The target is a putative periplasmic or secreted bacterial lipoprotein, or possibly one domain of it: MPKRYTSRELIKLAEEYGWELVSVKGDHHNFKHQESRFVVTIVHPQKDVPIGRAVNTVKKIKLEVK

The starting binder is an antibody Fv: VH: QVQLQESGPGLVKPSETLSLTCTVSGGSIKYSDIYWGWIRQPPGKGLEWIGSINYNGRAYYNPSLKSRVTISVDTSKNQFSLKMNSMTAADTAVYYCARETPIYDTYSGYTISLFHAYWGQGTLVTVSS VL: QSALTQPPSVSGAPGQRVAISCTGSSANIGSITYVHWYQQLPRTAPKLLIYGSKYRPSGVPDRFSGSQSGTSASLVITGLQPEDEADYFCQSHYRGSGLWVFGTGTKVTVL

Computed backbone of the complex, before any changes:
């Protein structure tokens, strides 16, 4: 079973991998990284991020998707 | 992590121009959403926003200071700068640079707020003859 | 009409709850946007404590919380600790004037 994430856990993971919060719109927190073309958007607060979204978000955070 | 460092003279004579530079390290100034701000704090007093600029050079100023303040950006050096003319003793303060993150309105998409996520450690500027 | 109003000081014993208010000071700016909070320890730069009225950055203890109702905002510290003794500033944008303004500041004293 994939790990379940809260939005706070995803934000912490993004920060650990060097992602920077560049804007907020509503509850959408938008992160960028100098080495990635993606924008990582994390809905916050969210107690239980859907597994499919969390898996994809973690891959982008870890720079495992190009 | 993003770090900001102010540099410039600590002493300015009355009527002269203050010139300060903020150097950004551990991150880029080229994020188009991000603003870079100058804030000052007279000793023992509160915080006053001076002005902000994005990497494209669009600047906004506190109306009470606008006539004597210019903020500029040099993206090649990861720096932004403050110039303040006609300094007086009332301008003696600690000067901070800060990175400002926007909050956009969900309906209009316009910026409706900015928060100062990272601050430099500040530099004291004394105006004295 | 340049500053948000905060109480000059509040105090509490270790473990207690203190609250700091932040309100608009003029009729033409009764509509403030999001409120942000900064902690300033003695002789240091301000540090972001709360953004968007209620969000806590990573690394800020959950005993700090923020809320907003109408044109007033509040910072609450529960479980007050000696290291919380500092100056606290709110910050917002006055919708009518377009000014980015800080509050007058509140000194928190831990007894």
């Amino acid at each position: 079973m994939p790990k379940r994430y809260t939005s706070r856990e995803l934000i912490k993971l993004a920060e650990e991998y060097g992602w920077e919060l560049v804007s907020v719109k509503g509850d959408h927190h938008n992160f960028k990284h100098q080495e990635s073309r993606f924008v990582v958007t994390i809905v916050h607060p969210q107690k239980d991020v859907p597994i499919g979204r969390a898996v994809n978000t973690v891959k982008k955070i870890k720079l495992e998707v190009k | 992590q993003v770090q900001l460092q102010e540099s410039g003279p600590g002493l300015v004579k009355p009527s002269e121009t203050l010139s300060l530079t903020c150097t950004v390290s551990g991150g880029s100034i080229k994020y188009s959403d991000i603003y870079w701000g100058w804030i000052r704090q007279p000793p023992g007093k509160g915080l006053e926003w001076i002005g902000s600029i994005n990497y494209n050079g669009r600047a906004y100023y506190n109306p009470s200071l606008k006539s004597r303040v210019t903020i500029s950006v040099d993206t090649s050096k990861n720096q932004f700068s403050l110039k303040m003319n006609s300094m007086t003793a009332a301008d003696t303060a600690v000067y901070y640079c800060a990175r400002e993150t926007p909050i956009y309105d969900t309906y209009s998409g316009y910026t409706i707020s900015l928060f100062h996520a990272y601050w430099g450690q500040g530099t004291l500027v004394t105006v004295s003859s | 009409q340049s500053a948000l109003t905060q109480p000059p000081s509040v105090s509490g014993a270790p473990g207690q709850r203190v609250a700091i208010s932040c309100t608009g000071s003029s009729a033409n700016i009764g509509s403030i946007t999001y409120v942000h909070w900064y902690q300033q320890l003695p002789r240091t730069a301000p540090k972001l404590l709360i953004y968007g009225s209620k969000y806590r950055p990573s690394g800020v203890p959950d005993r700090f919380s923020g809320s907003q109702s109408g044109t007033s905002a509040s910072l609450v510290i529960t479980g007050l600790q000696p290291e919380d003794e500092a100056d606290y500033f709110c910050q917002s944008h006055y919708r009518g004037s377009g000014l980015w303004v800080f509050g007058t500041g509140t000194k928190v004293t831990v007894l």

H: and L: mark the antibody's heavy and light chains, each numbered sequentially, and unprefixed residues belong to the target. Every structure, gain, loss and tie described here is a computational estimate, not a measurement.

The site centres on the target strand from Glu20 to Lys25, with His29 and Lys32 alongside. CDR-H1 and CDR-H3 meet this strand, while CDR-L2 reaches His44 and the helical residues Arg8 and Glu15. Each variant is built from and compared with the reference, the best design so far.

Does the H:Y31P variant bind the target less or more avidly than the starting design?

Result: Far less avidly, by prediction. In CDR-H1, H:Tyr31 hydrogen-bonds to Glu20 and lies against Val22 and Lys32. Proline has neither its reach nor its hydroxyl, but the variant cannot be placed reliably, so the cause is uncertain.

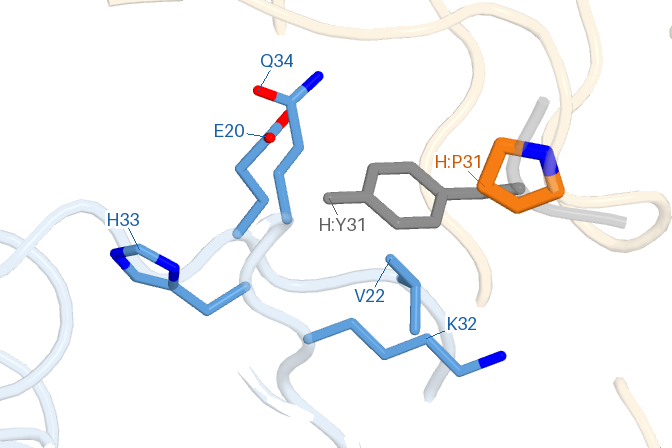
H:Y31P is laid onto the reference pose near Glu20, Val22 and Lys32, with the old side chain gray, the new one orange and target residues blue. These views use one predicted model apiece and draw its polar contacts as dashes; the description keeps to bonds found in a majority of the models.

Does H:T106P, in CDR-H3, damage the interface?

Result: Yes, predicted binding suffers. H:Thr106 rests against Lys25, whereas proline meets Gly26 instead. Giving up the lysine contact may be costly in this design.

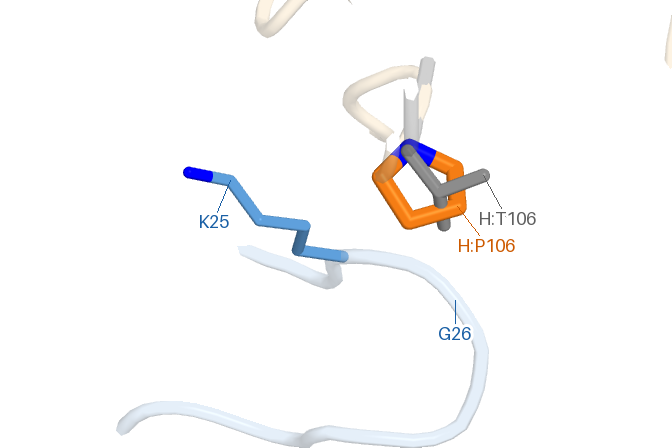
H:T106P is shown with Lys25 and Gly26.

After H:D33N, how well does the antibody bind?

Result: Probably less well than before. H:Asp33 in CDR-H1 touches Ser23, while asparagine hydrogen-bonds to the Val22 backbone, and H:Tyr31 loses its packing against Glu20. Removing a negative charge near Lys32 may outweigh the new bond.

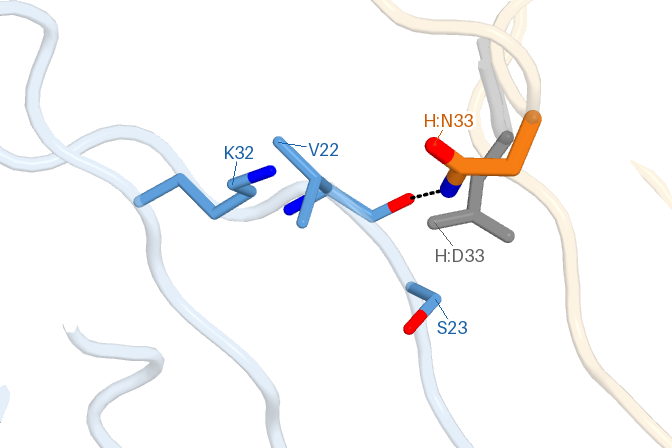
H:D33N is shown with Val22, Ser23 and Lys32.

How does H:P102V look for binding?

Result: Very poor; predicted binding deteriorates sharply. Valine keeps this CDR-H3 position's backbone hydrogen bond with Val24 but loses proline's contact with Ser23. The rigid ring plausibly also holds the loop in shape against the strand.

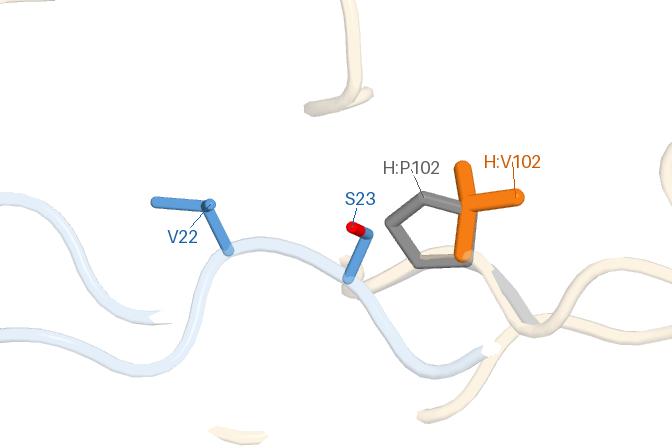
H:P102V is shown with Val22 and Ser23.

Is the interaction likely to be reinforced by H:T101V?

Result: Yes, it is predicted to strengthen, and this variant becomes the reference. H:Thr101 in CDR-H3 sits against Leu21 and Val22. Valine keeps both, adds Ser23, and H:Phe115 now reaches Leu21. Exchanging a hydroxyl for a methyl seems to suit this hydrophobic patch, even though hydrogen bonds to the Leu21 and His44 backbones disappear elsewhere.

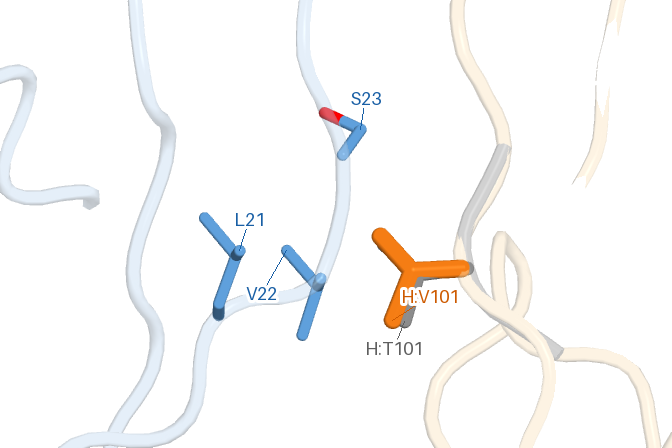
H:T101V is shown with Leu21, Val22 and Ser23.

Does the H:Y31T variant bind less or more avidly than the new reference?

Result: Less avidly, in the model. Tyrosine spans Glu20, Val22, Lys32 and now the Gln34 backbone, but threonine only grazes Val22. Salt bridges from H:Asp33 to Lys32 and H:Arg99 to Glu20 also go, and new hydrogen bonds apparently fail to compensate.

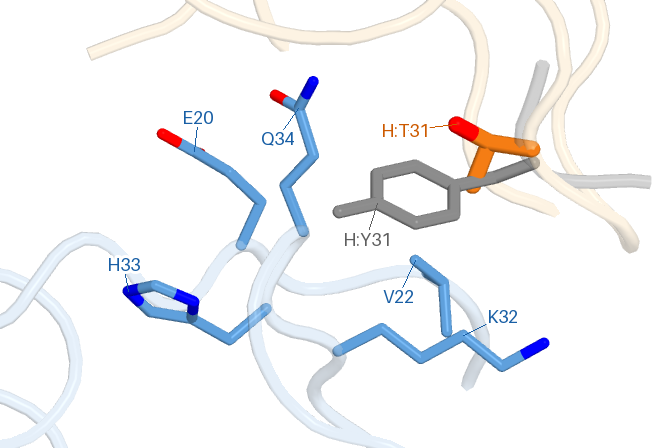
H:Y31T is shown with Glu20, Val22, Lys32 and Gln34.

Does H:Y35Q harm the interface?

Result: No, it likely benefits binding, and it is carried forward. Neither side chain at this CDR-H1 position makes lasting contact with the target, so the contacts leave the gain unexplained.

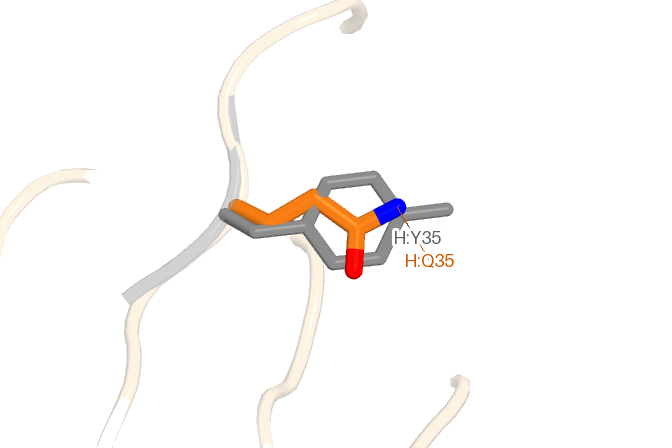
H:Y35Q is shown, with no target residue near enough to draw.

With H:D33E/H:N56S/H:A117S, how well does the antibody bind?

Result: Probably better than before, and all three replacements enter the reference. The longer H:Glu33 keeps the Lys32 salt bridge and trades contact with Ser23 for packing against Val22 and Lys32. H:Arg99 regains its bond to the Leu21 backbone, while H:Tyr31 loses its bond to Glu20. Positions H:56 in CDR-H2 and H:117 in CDR-H3 have no persistent target contact, but the credit cannot be assigned to any one replacement.

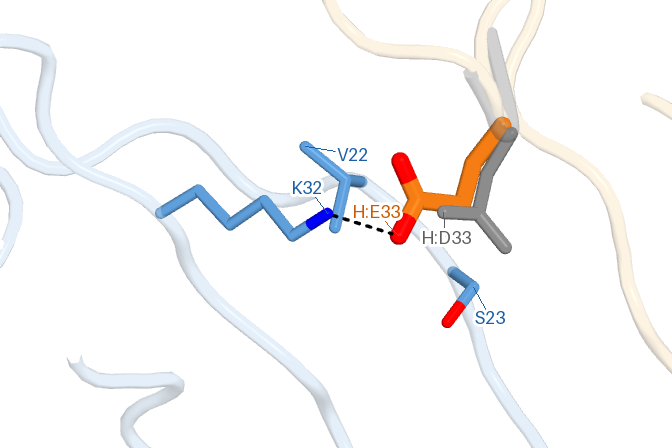
H:D33E is shown with Val22, Ser23 and Lys32.

How does H:Y31P look in this updated reference?

Result: Unremarkable, with predicted binding about unchanged. Proline merely brushes Val22 and the H:Arg99 salt bridge is lost, but H:Val2 and H:Tyr118 form hydrogen bonds to Glu20. The replacement that was so costly earlier is now tolerated, perhaps because H:Glu33 also covers Val22 and Lys32.

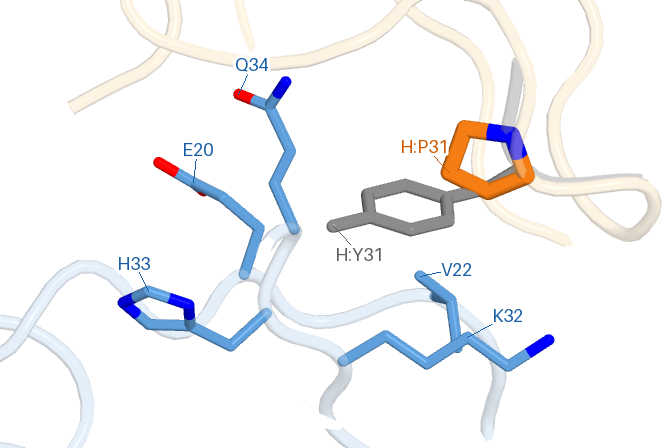
H:Y31P is shown with Glu20, Val22, Lys32 and Gln34.

Is L:Y55R likely to reinforce the interaction?

Result: No, it is predicted to undermine it severely. L:Tyr55 in CDR-L2 lies against His29 and His44 and hydrogen-bonds to the Gly26 backbone. Arginine gives up these contacts for a salt bridge with Asp27, a bond to the His44 backbone and contact with Pro45, while H:Val101 loses Val22. An exposed salt bridge seems a poor substitute for an aromatic ring against the histidines.

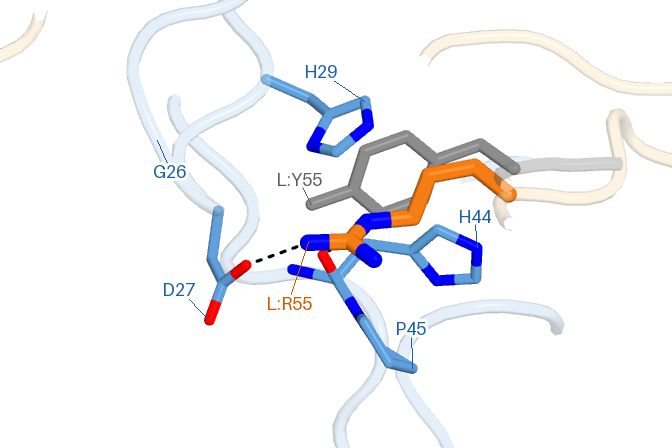
L:Y55R is shown with Asp27, His29, His44 and Pro45.

Does the H:Y104L variant bind less or more avidly than the reference?

Result: About equally avidly, as computed. Like tyrosine, leucine at this CDR-H3 position contacts Ser23 and Lys25 and keeps the backbone hydrogen bond with Val24. The aromatic ring itself appears dispensable.

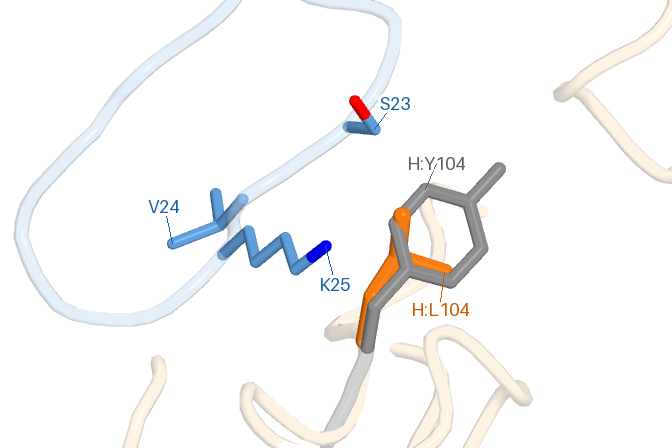
H:Y104L is shown with Ser23, Val24 and Lys25.

Does H:T106P damage the interface of the current reference?

Result: No, binding likely holds. Threonine's packing against Lys25 gives way to glancing contact with Lys25 and Gly26. The earlier penalty thus seems to depend on the surrounding design.

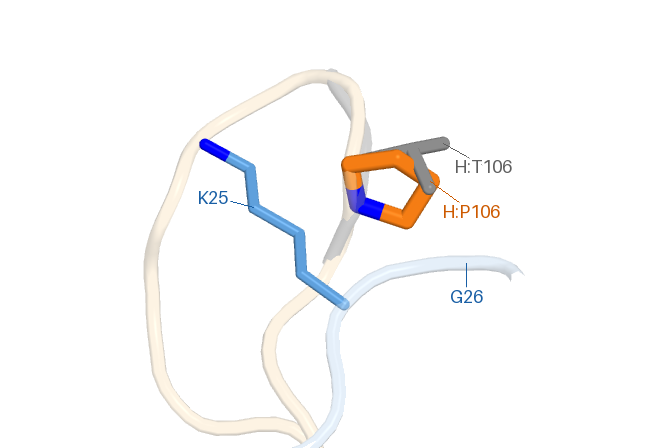
H:T106P is shown beside Lys25 and Gly26.

After H:Y104L/H:T106P/L:W100H, how well does the antibody bind?

Result: Probably far less well, and no reliable binding pose emerges. The heavy-chain replacements, each tolerated alone, both alter residues that touch Lys25 and may be incompatible. Alternatively, L:Trp100 in CDR-L3 may support the antibody's structure despite making no stable target contact. This variant cannot separate those possibilities.

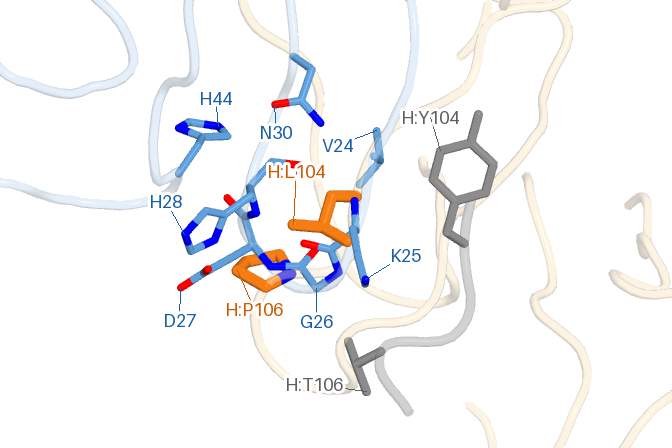
H:Y104L/H:T106P is laid onto the reference pose near Val24, Lys25 and Gly26.

How does H:R99Y/H:P102E/L:R56K look for binding?

Result: Very poor, with a steep predicted decline. In CDR-H3, H:Tyr99 keeps arginine's bond to the Leu21 backbone but cannot form its salt bridge with Glu20. H:Glu102 loses the Ser23 contact, as valine did. In CDR-L2, L:Lys56 drops a backbone hydrogen bond to Arg8 while leaving a positive charge beside it. Losing proline is a plausible contributor, but any of the three could be responsible.

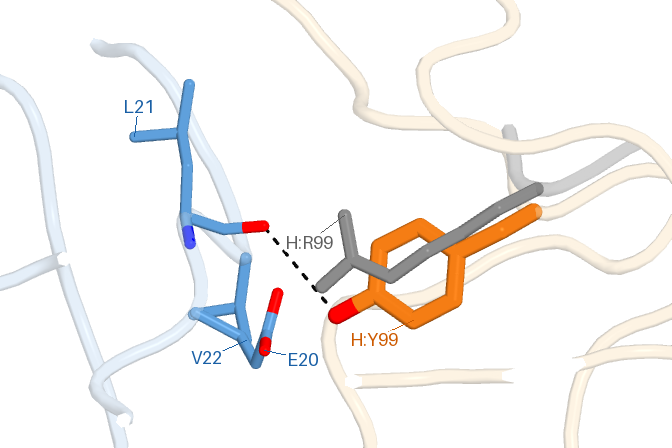
H:R99Y is shown with Glu20, Leu21 and Val22.

Is the interaction likely to be reinforced by L:R56Q?

Result: No, it is likely left as is. Glutamine removes the positive charge next to Arg8, and L:Asp62 forms a salt bridge with that residue. However, the backbone hydrogen bond from L:56 to Arg8 is lost, so the effects may cancel.

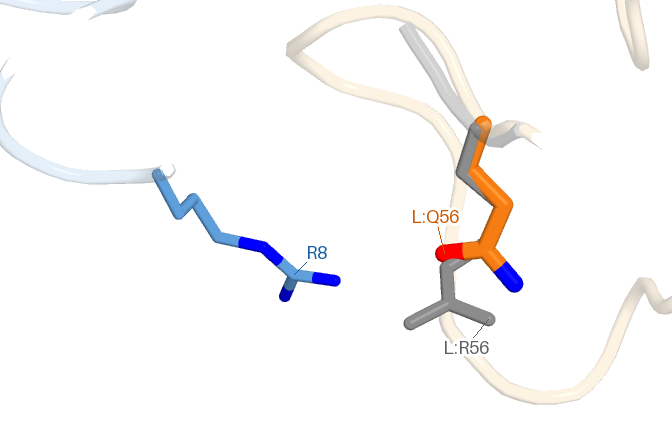
L:R56Q is shown with Arg8.

Does the L:Y55W variant bind less or more avidly than the reference?

Result: About as avidly, by prediction. Tryptophan stays against His29 and His44, adds Val24, and bonds to the backbone of His44 instead of Gly26. Set beside the arginine variant, this suggests that aromatic packing matters more than the particular hydrogen bond.

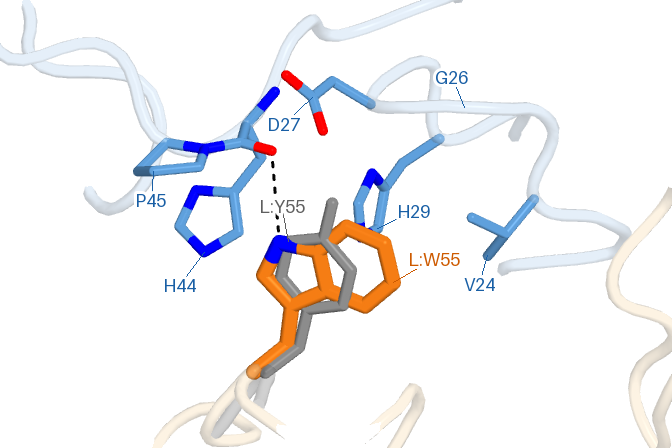
L:Y55W is shown with Val24, Gly26, His29 and His44.

Does H:Y31K damage the interface?

Result: Yes, predicted binding suffers badly. Lysine hydrogen-bonds to Gln34 but abandons tyrosine's packing against Glu20, Val22 and Lys32, and H:Ser28 loses its contacts with Glu20 and Gln34. A positive charge may be unwelcome so close to Lys32.

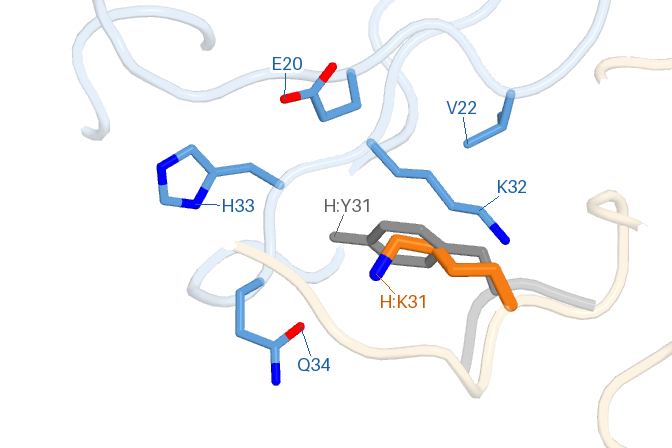
H:Y31K is shown with Glu20, Val22, Lys32 and Gln34.

After H:Y31I, how well does the antibody bind?

Result: Probably about as well as before. Of tyrosine's partners, isoleucine keeps only Val22. As with proline in this reference, the H:Arg99 salt bridge goes while H:Val2 and H:Tyr118 bond to Glu20. A smaller nonpolar residue apparently suffices in this setting.

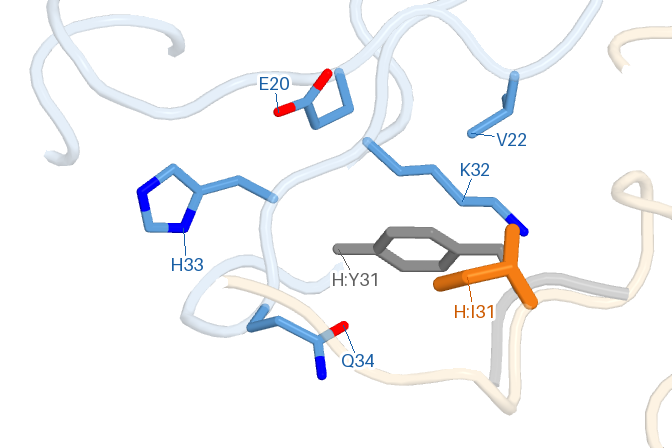
H:Y31I is shown with Glu20, Val22, Lys32 and Gln34.

The best design overall carries H:D33E/H:Y35Q/H:N56S/H:T101V/H:A117S and an unchanged light chain. It is predicted to bind far better than the start, with a confidently modelled interface.

Its sequence is: VH: QVQLQESGPGLVKPSETLSLTCTVSGGSIKYSEIQWGWIRQPPGKGLEWIGSINYSGRAYYNPSLKSRVTISVDTSKNQFSLKMNSMTAADTAVYYCAREVPIYDTYSGYTISLFHSYWGQGTLVTVSS VL: QSALTQPPSVSGAPGQRVAISCTGSSANIGSITYVHWYQQLPRTAPKLLIYGSKYRPSGVPDRFSGSQSGTSASLVITGLQPEDEADYFCQSHYRGSGLWVFGTGTKVTVL

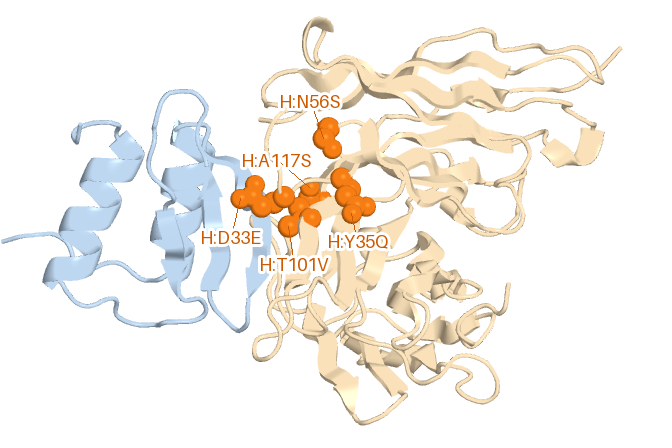
The final complex shows the target in pale blue and the binder in pale orange, with side chains that differ from the start as orange spheres.

For this target, the predictions favor a binder that follows the Glu20 to Lys25 strand closely. That means a hydrophobic valine at H:101 against Leu21 and Val22, proline at H:102 against Ser23, and backbone hydrogen bonds to Val24 from H:102 and H:104, where tyrosine or leucine serves. They also favor an acidic residue at H:33 facing Lys32 and an aromatic ring at L:55 against His29 and His44. H:Arg99 pairs with Glu20, although other hydrogen bonds can apparently stand in. Tyrosine is the dependable choice at H:31, with isoleucine or proline tolerated in the improved design. Glutamine is preferred to tyrosine at H:35, for reasons the contacts do not reveal.

The predictions argue against lysine or threonine at H:31, asparagine at H:33, arginine at L:55 and replacing H:Pro102. They also caution against assuming that a replacement tolerated in one design will be tolerated in another, or in combination.